Designing a nanobody against the cation tolerance protein CutA

The target, CutA from Pseudomonadota: MNEDSQYLLVLTTCPGSITAKQIAQDLVANGHAACVNIFPGVHSYFKWGNKVDFKDEYLLVIKTTRKRYSNVEKTILSLHPYELPEIIAVPISNGLEGYLNWIDQVTN

The starting nanobody: QLQLVESGGGLVQAGGSLRLSCTASGSAYKMGWFRQGPGKEREFVAVIFWADGRTYYVDSVKGRFTISRDNAKNTLYLQMNSLKSEDTAVYYCAAARRENSPYGYWGKGTRVTVSS

The two are predicted to dock like this:
């Protein structure tokens, strides 16, 4: 893992657009994320017990910082109806300097 | 192990009020209300954090609904005013016992029907 990056993409999936919008709005309004992209039409396949199962979901891509990761996680856990929501982070290895500076400014 | 029992649902006319209760058998870090309308996903309504009393509401209920608690009775409340037909749903009480946990405890729900 690239532990030196201060910028993160956090990924979570939601059961529908209402949950996705609630999370996105809360994260941006409270300065925990700079931007949240919501992707509809996600078909999630996974193993549950001894069989393959699937769900139709929405994917959130959350642009934020390491400083704010715990706030992002807490927000998702407060609003998400799943007993085990997907919450994972990927370091942003490179980005346009002005865009990364903007992320810092709005999540300060 | 943590048991949640909702009460207070019923039939009410639009513009009316209703108060939901949820009695918990033990302590929780946070407790909240979710609802599920006919043919819809279960959606977040409101949460209260037990220690400090911080609250959050979904935008569609702000100014109309108030979440509160009675620590002595281990009871969560949802005061619902100015009810609309779109508030018709089964309302579920939910709890998490630790900060970094999802809602792992759920009541069976109480039905609220708002007639026009």
């Amino acid at each position: 893992m690239n532990e030196d990056s201060q910028y993160l993409l956090v990924l979570t999936t939601c059961p529908g657009s209402i949950t996705a919008k609630q999370i996105a709005q809360d994260l941006v309004a409270n300065g925990h994320a700079a931007c949240v992209n919501i992707f509809p039409g996600v078909h999630s396949y996974f193993k549950w017990g001894n069989k393959v199962d699937f769900k139709d979901e929405y994917l959130l891509v959350i642009k934020t910082t390491r400083k704010r990761y715990s706030n992002v996680e807490k927000t998702i856990l407060s609003l998400h109806p799943y007993e085990l929501p997907e919450i994972i982070a990927v370091p942003i290895s490179n980005g346009l300097e002005g865009y990364l500076n903007w992320i810092d400014q709005v999540t300060n | 192990q943590l048991q949640l029992v909702e009460s207070g649902g019923g039939l009410v006319q639009a513009g009316g009020s209703l108060r939901l209760s949820c009695t918990a058998s033990g302590s929780a870090y946070k407790m909240g209300w979710f609802r599920q309308g006919p043919g819809k996903e279960r959606e977040f309504v409101a949460v209260i954090f037990w220690a400090d009393g911080r609250t959050y509401y979904v935008d569609s209920v702000k100014g109309r609904f108030t979440i509160s608690r009675d620590n002595a009775k281990n009871t969560l409340y949802l005061q619902m005013n100015s009810l609309k037909s779109e508030d018709t749903a089964v309302y579920y009480c939910a709890a998490a016992r630790r900060e970094n946990s999802p809602y792992g405890y759920w009541g069976k729900g109480t039905r609220v029907t708002v007639s026009s």

The site spans two helical stretches of the target, around I18 and L77, and their adjoining loops. Both chains are numbered sequentially, without an antibody scheme. Every structure and binding outcome here is computed rather than measured. Substitutions are always in the binder, and each design is built on and compared with the reference, our best design so far.

Binder Y56 grazes target D26 and N30, while binder S101 grazes L77. Should Y56F with S101K be considered a gain-of-binding variant?

Prediction: No, it loses binding. No reliable pose emerges, and we cannot separate the two effects. The starting nanobody remains the reference.

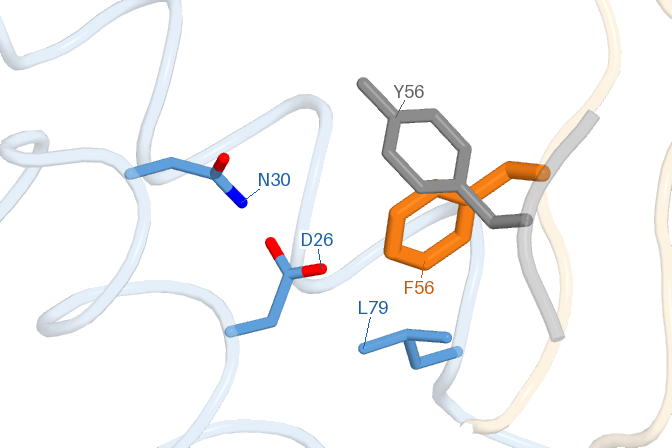
Y56F near target D26, N30 and L79, with the old side chain gray, the new one orange and target residues blue. These views use one predicted model apiece and draw its polar contacts as dashes; the description keeps to bonds found in a majority of the models.

Binder K30 hydrogen-bonds to the backbone of target L77. Binder Y103 does likewise with target S78 and rests against it. How should K30V with Y103G rank against the reference?

Prediction: Far below it. The binder's placement becomes uncertain, perhaps because neither new side chain can form a hydrogen bond.

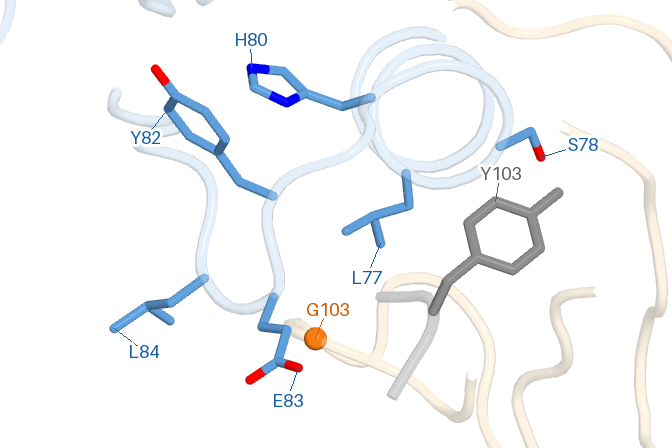
Y103G overlaid on the earlier pose, near target L77, S78 and H80.

Now Y103N alone replaces the ring lying on target S78 with a short amide. Is binding better, or not?

Prediction: It is worse, with no dependable pose. Asparagine can hydrogen-bond, but probably lacks the reach.

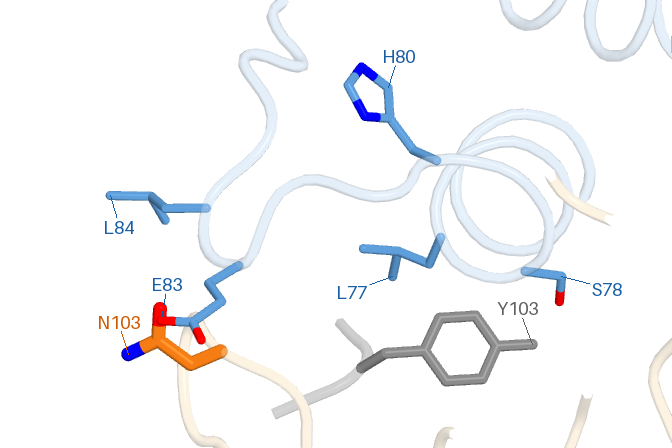
Y103N overlaid on the earlier pose, near target S78 and H80.

Binder K30 bonds to target L77's backbone, while binder W50 has no consistent partner. Would you expect K30R with W50I to destabilise the complex?

Prediction: No, the complex is likely stabilised, and both substitutions enter the reference. R30 keeps the bond and also packs against L77, although binder F44 and D59 lose hydrogen bonds to target Q22 and Q25. Arginine's broad, flat tip may help, but W50I could also contribute.

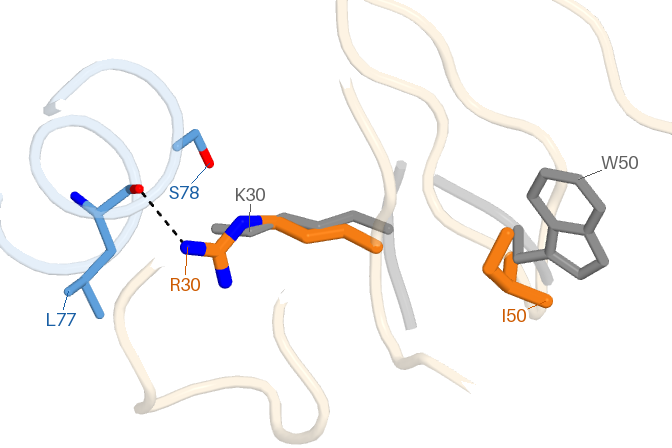
K30R and W50I, shown with target L77 and S78.

Binder R30 now holds target L77, which binder S101 only brushes. Does R30F with S101L gain binding?

Prediction: No, it loses a great deal, and no clear pose is found. Phenylalanine cannot donate arginine's hydrogen bond, though the leucine may share the blame.

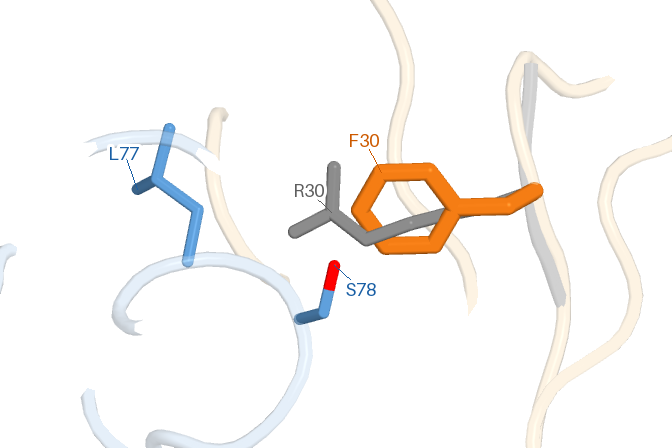
R30F overlaid on the earlier pose, beside target L77 and S78.

Binder P102 sits against target L77, E83 and P85, sharing L77 with binder R30. Where should R30S with P102Q rank?

Prediction: Far below the reference, without a trustworthy pose. Serine may be too short, or glutamine may fit poorly.

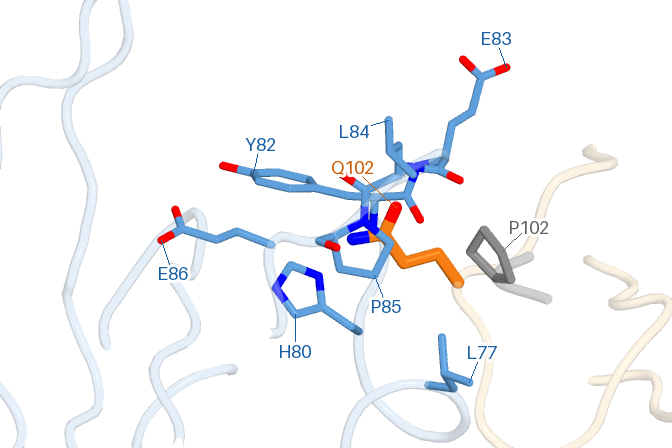
P102Q overlaid on the earlier pose, near target L77, E83 and P85.

Y103L puts a branched hydrocarbon where tyrosine meets target S78. Is binding better afterwards?

Prediction: No, much worse. The binder cannot be placed reliably. Leucine lacks both ring and hydroxyl, so hydrophobicity alone seems insufficient.

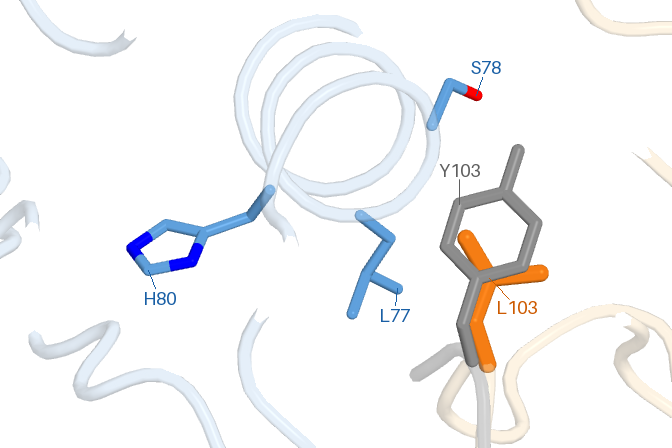
Y103L overlaid on the earlier pose, beside target L77, S78 and H80.

Binder E99 forms a salt bridge with target K74, and binder Y103 bonds to target S78. Would you expect E99S with Y103F to destabilise the complex?

Prediction: Yes, probably severely, and the pose is unresolved. Keeping the ring is not enough here, but the missing hydroxyl, the missing charge or both could be responsible.

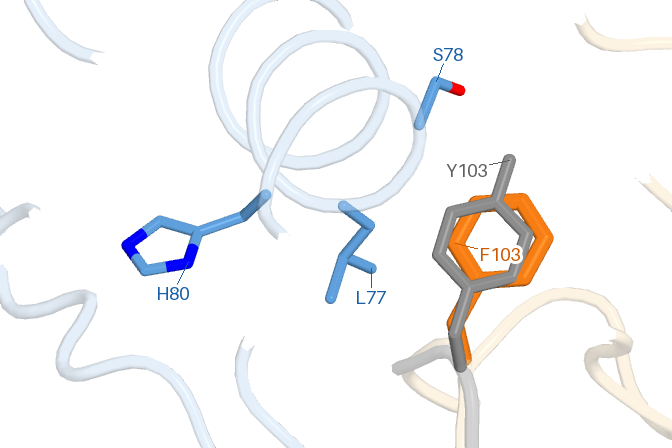
Y103F overlaid on the earlier pose, beside target L77, S78 and H80.

In the current reference, binder Y56 makes no lasting target contact. Should Y56N be considered a gain-of-binding variant?

Prediction: Yes, it gains greatly and becomes the reference. N56 hydrogen-bonds to target D26, while binder F44 stops packing against target Q22. The shorter side chain probably places its amide where the carboxylate can accept a bond.

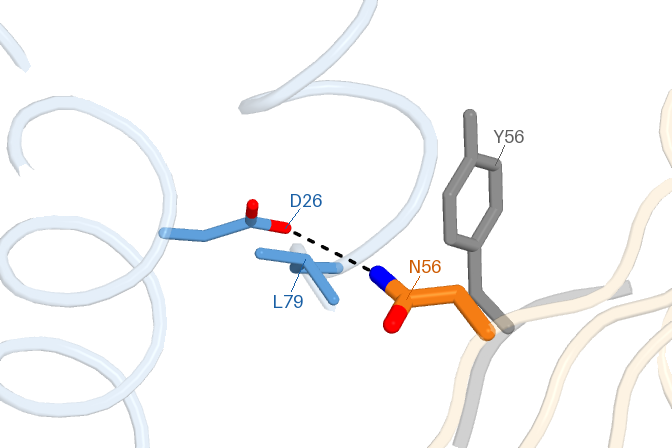
Y56N beside target D26 and L79.

Binder R30 now lies against target L77 and S78, still bonded to the L77 backbone. How should R30K, which preserves the charge, rank?

Prediction: Far below the reference. Lysine keeps the bond but loses the packing, and binder R42 loses contact with target P81. This single substitution suggests that arginine's shape matters beyond its charge.

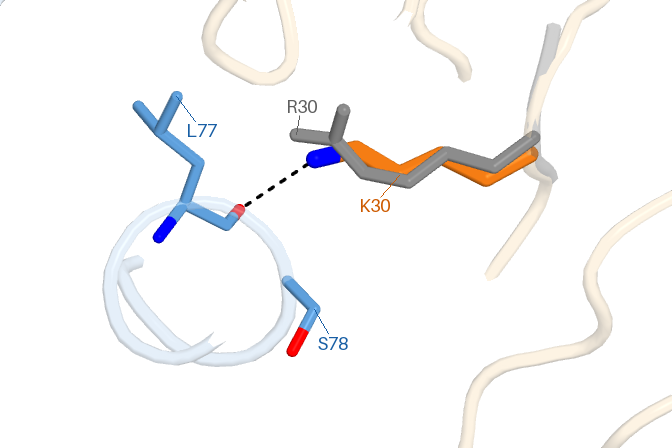
R30K beside target L77 and S78.

Binder N100 only skims target E73 and L77, near R30's contacts with target L77 and S78. Is binding better after R30Q with N100I, or not?

Prediction: It is far worse, with no convincing pose. Glutamine may not reproduce arginine's packing, but its effect is entangled with that of N100I.

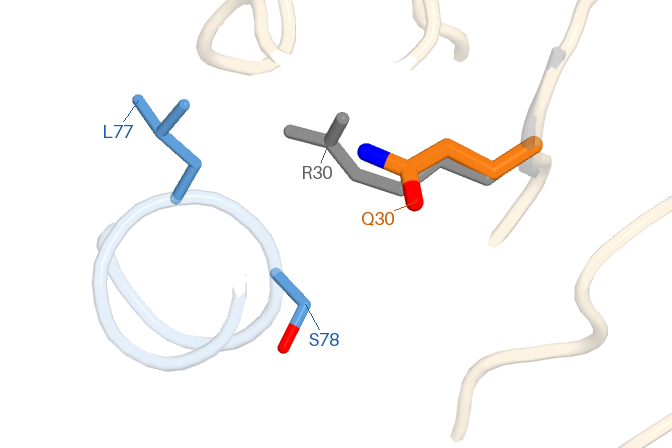
R30Q overlaid on the earlier pose, beside target L77 and S78.

Y103H exchanges the tyrosine on target S78 for a smaller polar ring. Would you expect it to destabilise the complex?

Prediction: Yes, likely by a wide margin. No reliable arrangement emerges; histidine may be too short to reach the backbone as tyrosine does.

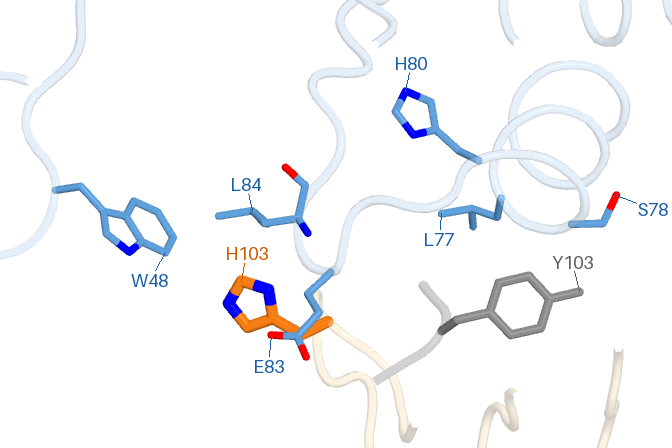
Y103H overlaid on the earlier pose, near target W48, S78 and H80.

P102G removes the ring that touches target L77, E83 and P85. Should we count it as a gain of binding?

Prediction: Yes, it gains binding and is carried forward as the reference. G102 forms a backbone-to-backbone hydrogen bond with target E83, plausibly because glycine is flexible and has the NH that proline lacks. Binder E41 also gains bonds to the target backbone at S17 and I18 and trades packing on P15 for I18, while binder R42 leaves target P81.

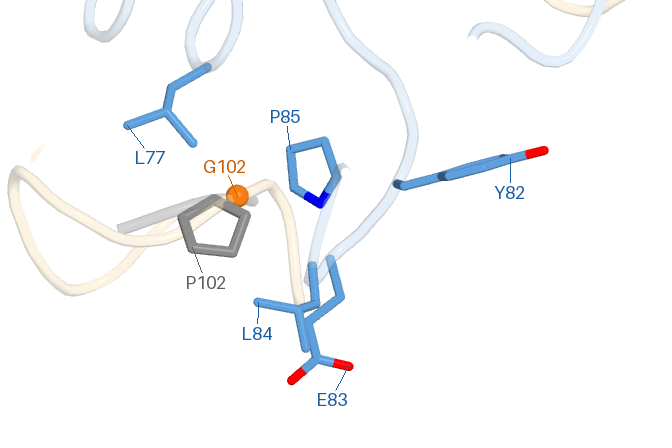
P102G near target L77, E83 and P85.

Binder G102 meets target E83 through backbone alone. How should G102Y rank against this reference?

Prediction: Far below it. Tyrosine lies against target E83, L84 and P85, but the backbone bond disappears, as do binder E41's bonds to target S17 and I18. New contacts here and elsewhere apparently cannot compensate.

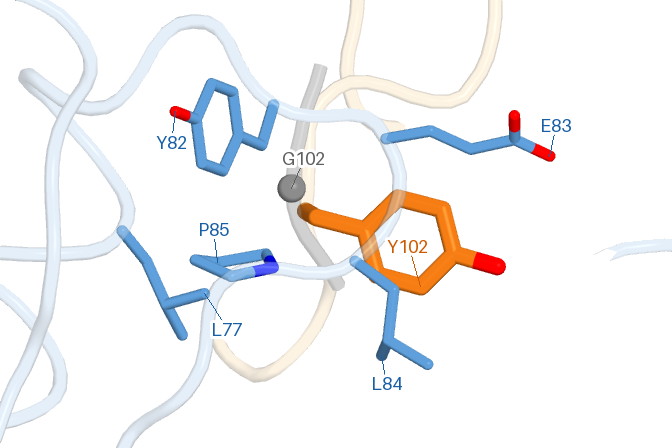
G102Y near target E83, L84 and P85.

Binder R30 and Y103 engage target L77 and S78, and Y103 now also bonds backbone to backbone with target Y82. Does R30M with Y103I improve binding?

Prediction: No, binding is much worse and the pose uncertain. Losing both hydrogen-bonding side chains is a plausible cause.

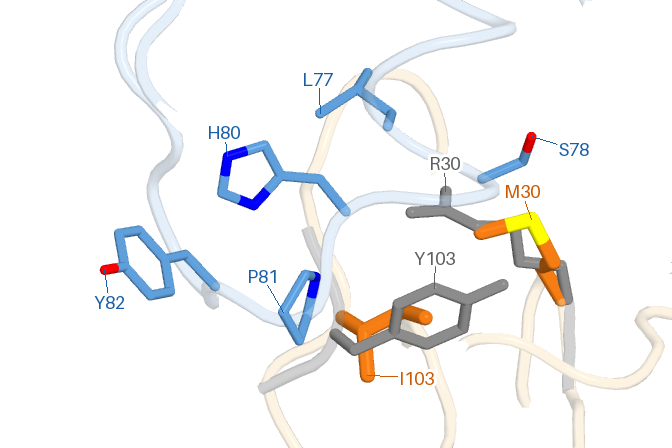
Y103I and R30M overlaid on the earlier pose, near target L77, S78 and Y82.

G102K introduces a positive charge where glycine bonds to the backbone of the target's acidic E83. Would you expect a less stable complex?

Prediction: Yes, likely much less stable. Lysine touches E83 without forming a salt bridge, and the backbone bond is lost. Binder E41 also loses contacts at target S17 and I18, suggesting that bulk shifts the fit.

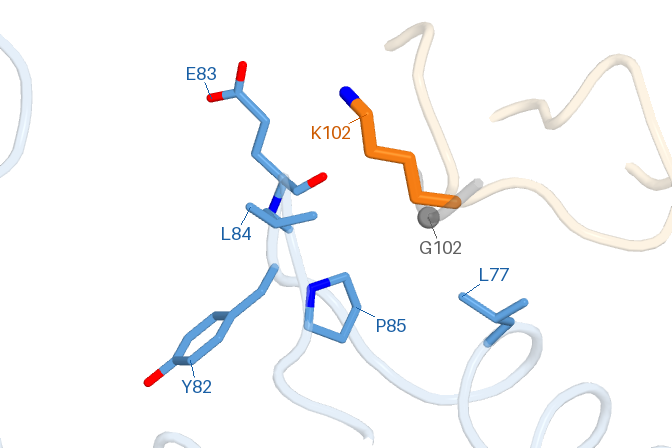
G102K near target Y82, E83 and P85.

Binder S101 lightly touches target L77 and E83, while binder Y103 bonds to target S78 and Y82. Is S101T with Y103R a gain-of-binding variant?

Prediction: No, it loses heavily and has no dependable pose. Flexible arginine may be a poor stand-in for the rigid ring, though S101T could also matter.

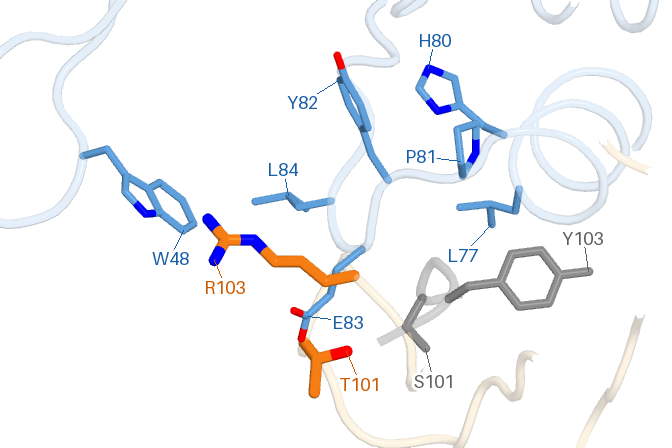
Y103R and S101T overlaid on the earlier pose, near target L77, Y82 and E83.

G102S adds a small polar side chain at the backbone contact with target E83. Where should it rank?

Prediction: Below the reference. Serine touches E83 and bonds to its backbone, but the backbone-to-backbone link goes, and binder E41 loses contacts at target S17, I18 and T19. Even a small side chain seems to disturb the fit.

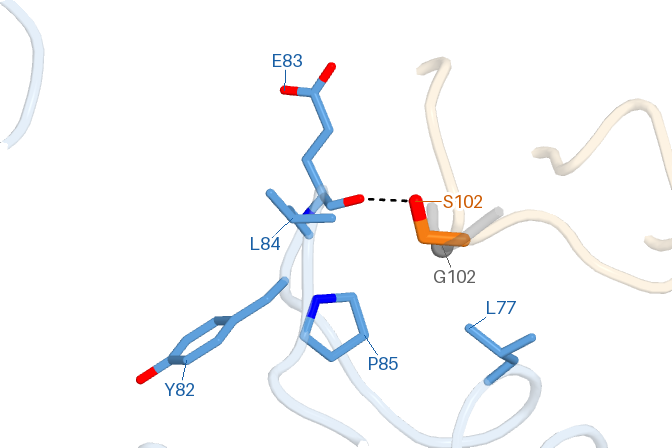
G102S near target Y82, E83 and P85.

The best design overall carries K30R, W50I, Y56N and P102G. Its interface is modelled with confidence, and it is predicted to bind far better than the start.

Its sequence: QLQLVESGGGLVQAGGSLRLSCTASGSAYRMGWFRQGPGKEREFVAVIFIADGRTNYVDSVKGRFTISRDNAKNTLYLQMNSLKSEDTAVYYCAAARRENSGYGYWGKGTRVTVSS

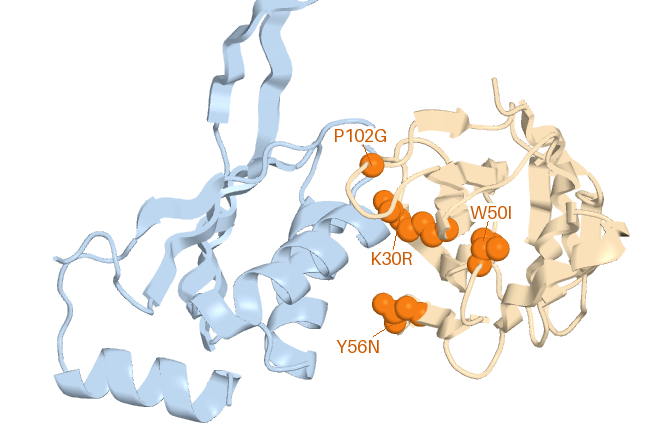
The final complex, with the target pale blue, the binder pale orange and side chains that differ from the start as orange spheres.

What, then, does CutA want from a binder? The predictions favor hydrogen bonds to its exposed backbone, supported by close packing. On the binder, that means arginine at 30 for target L77, tyrosine at 103 for target S78 and Y82, and glycine at 102 for target E83. They also favor a short donor, asparagine, at 56 opposite target D26. The contribution of W50I remains unknown.

The modelled interface also rests on binder E41 against target G16 to T19, binder F34, F44 and W106 around target L79 to P81, and binder E99 paired with target K74, though none is tested alone. The predictions argue against adding a side chain at 102, replacing tyrosine at 103, or treating lysine as equivalent to arginine at 30.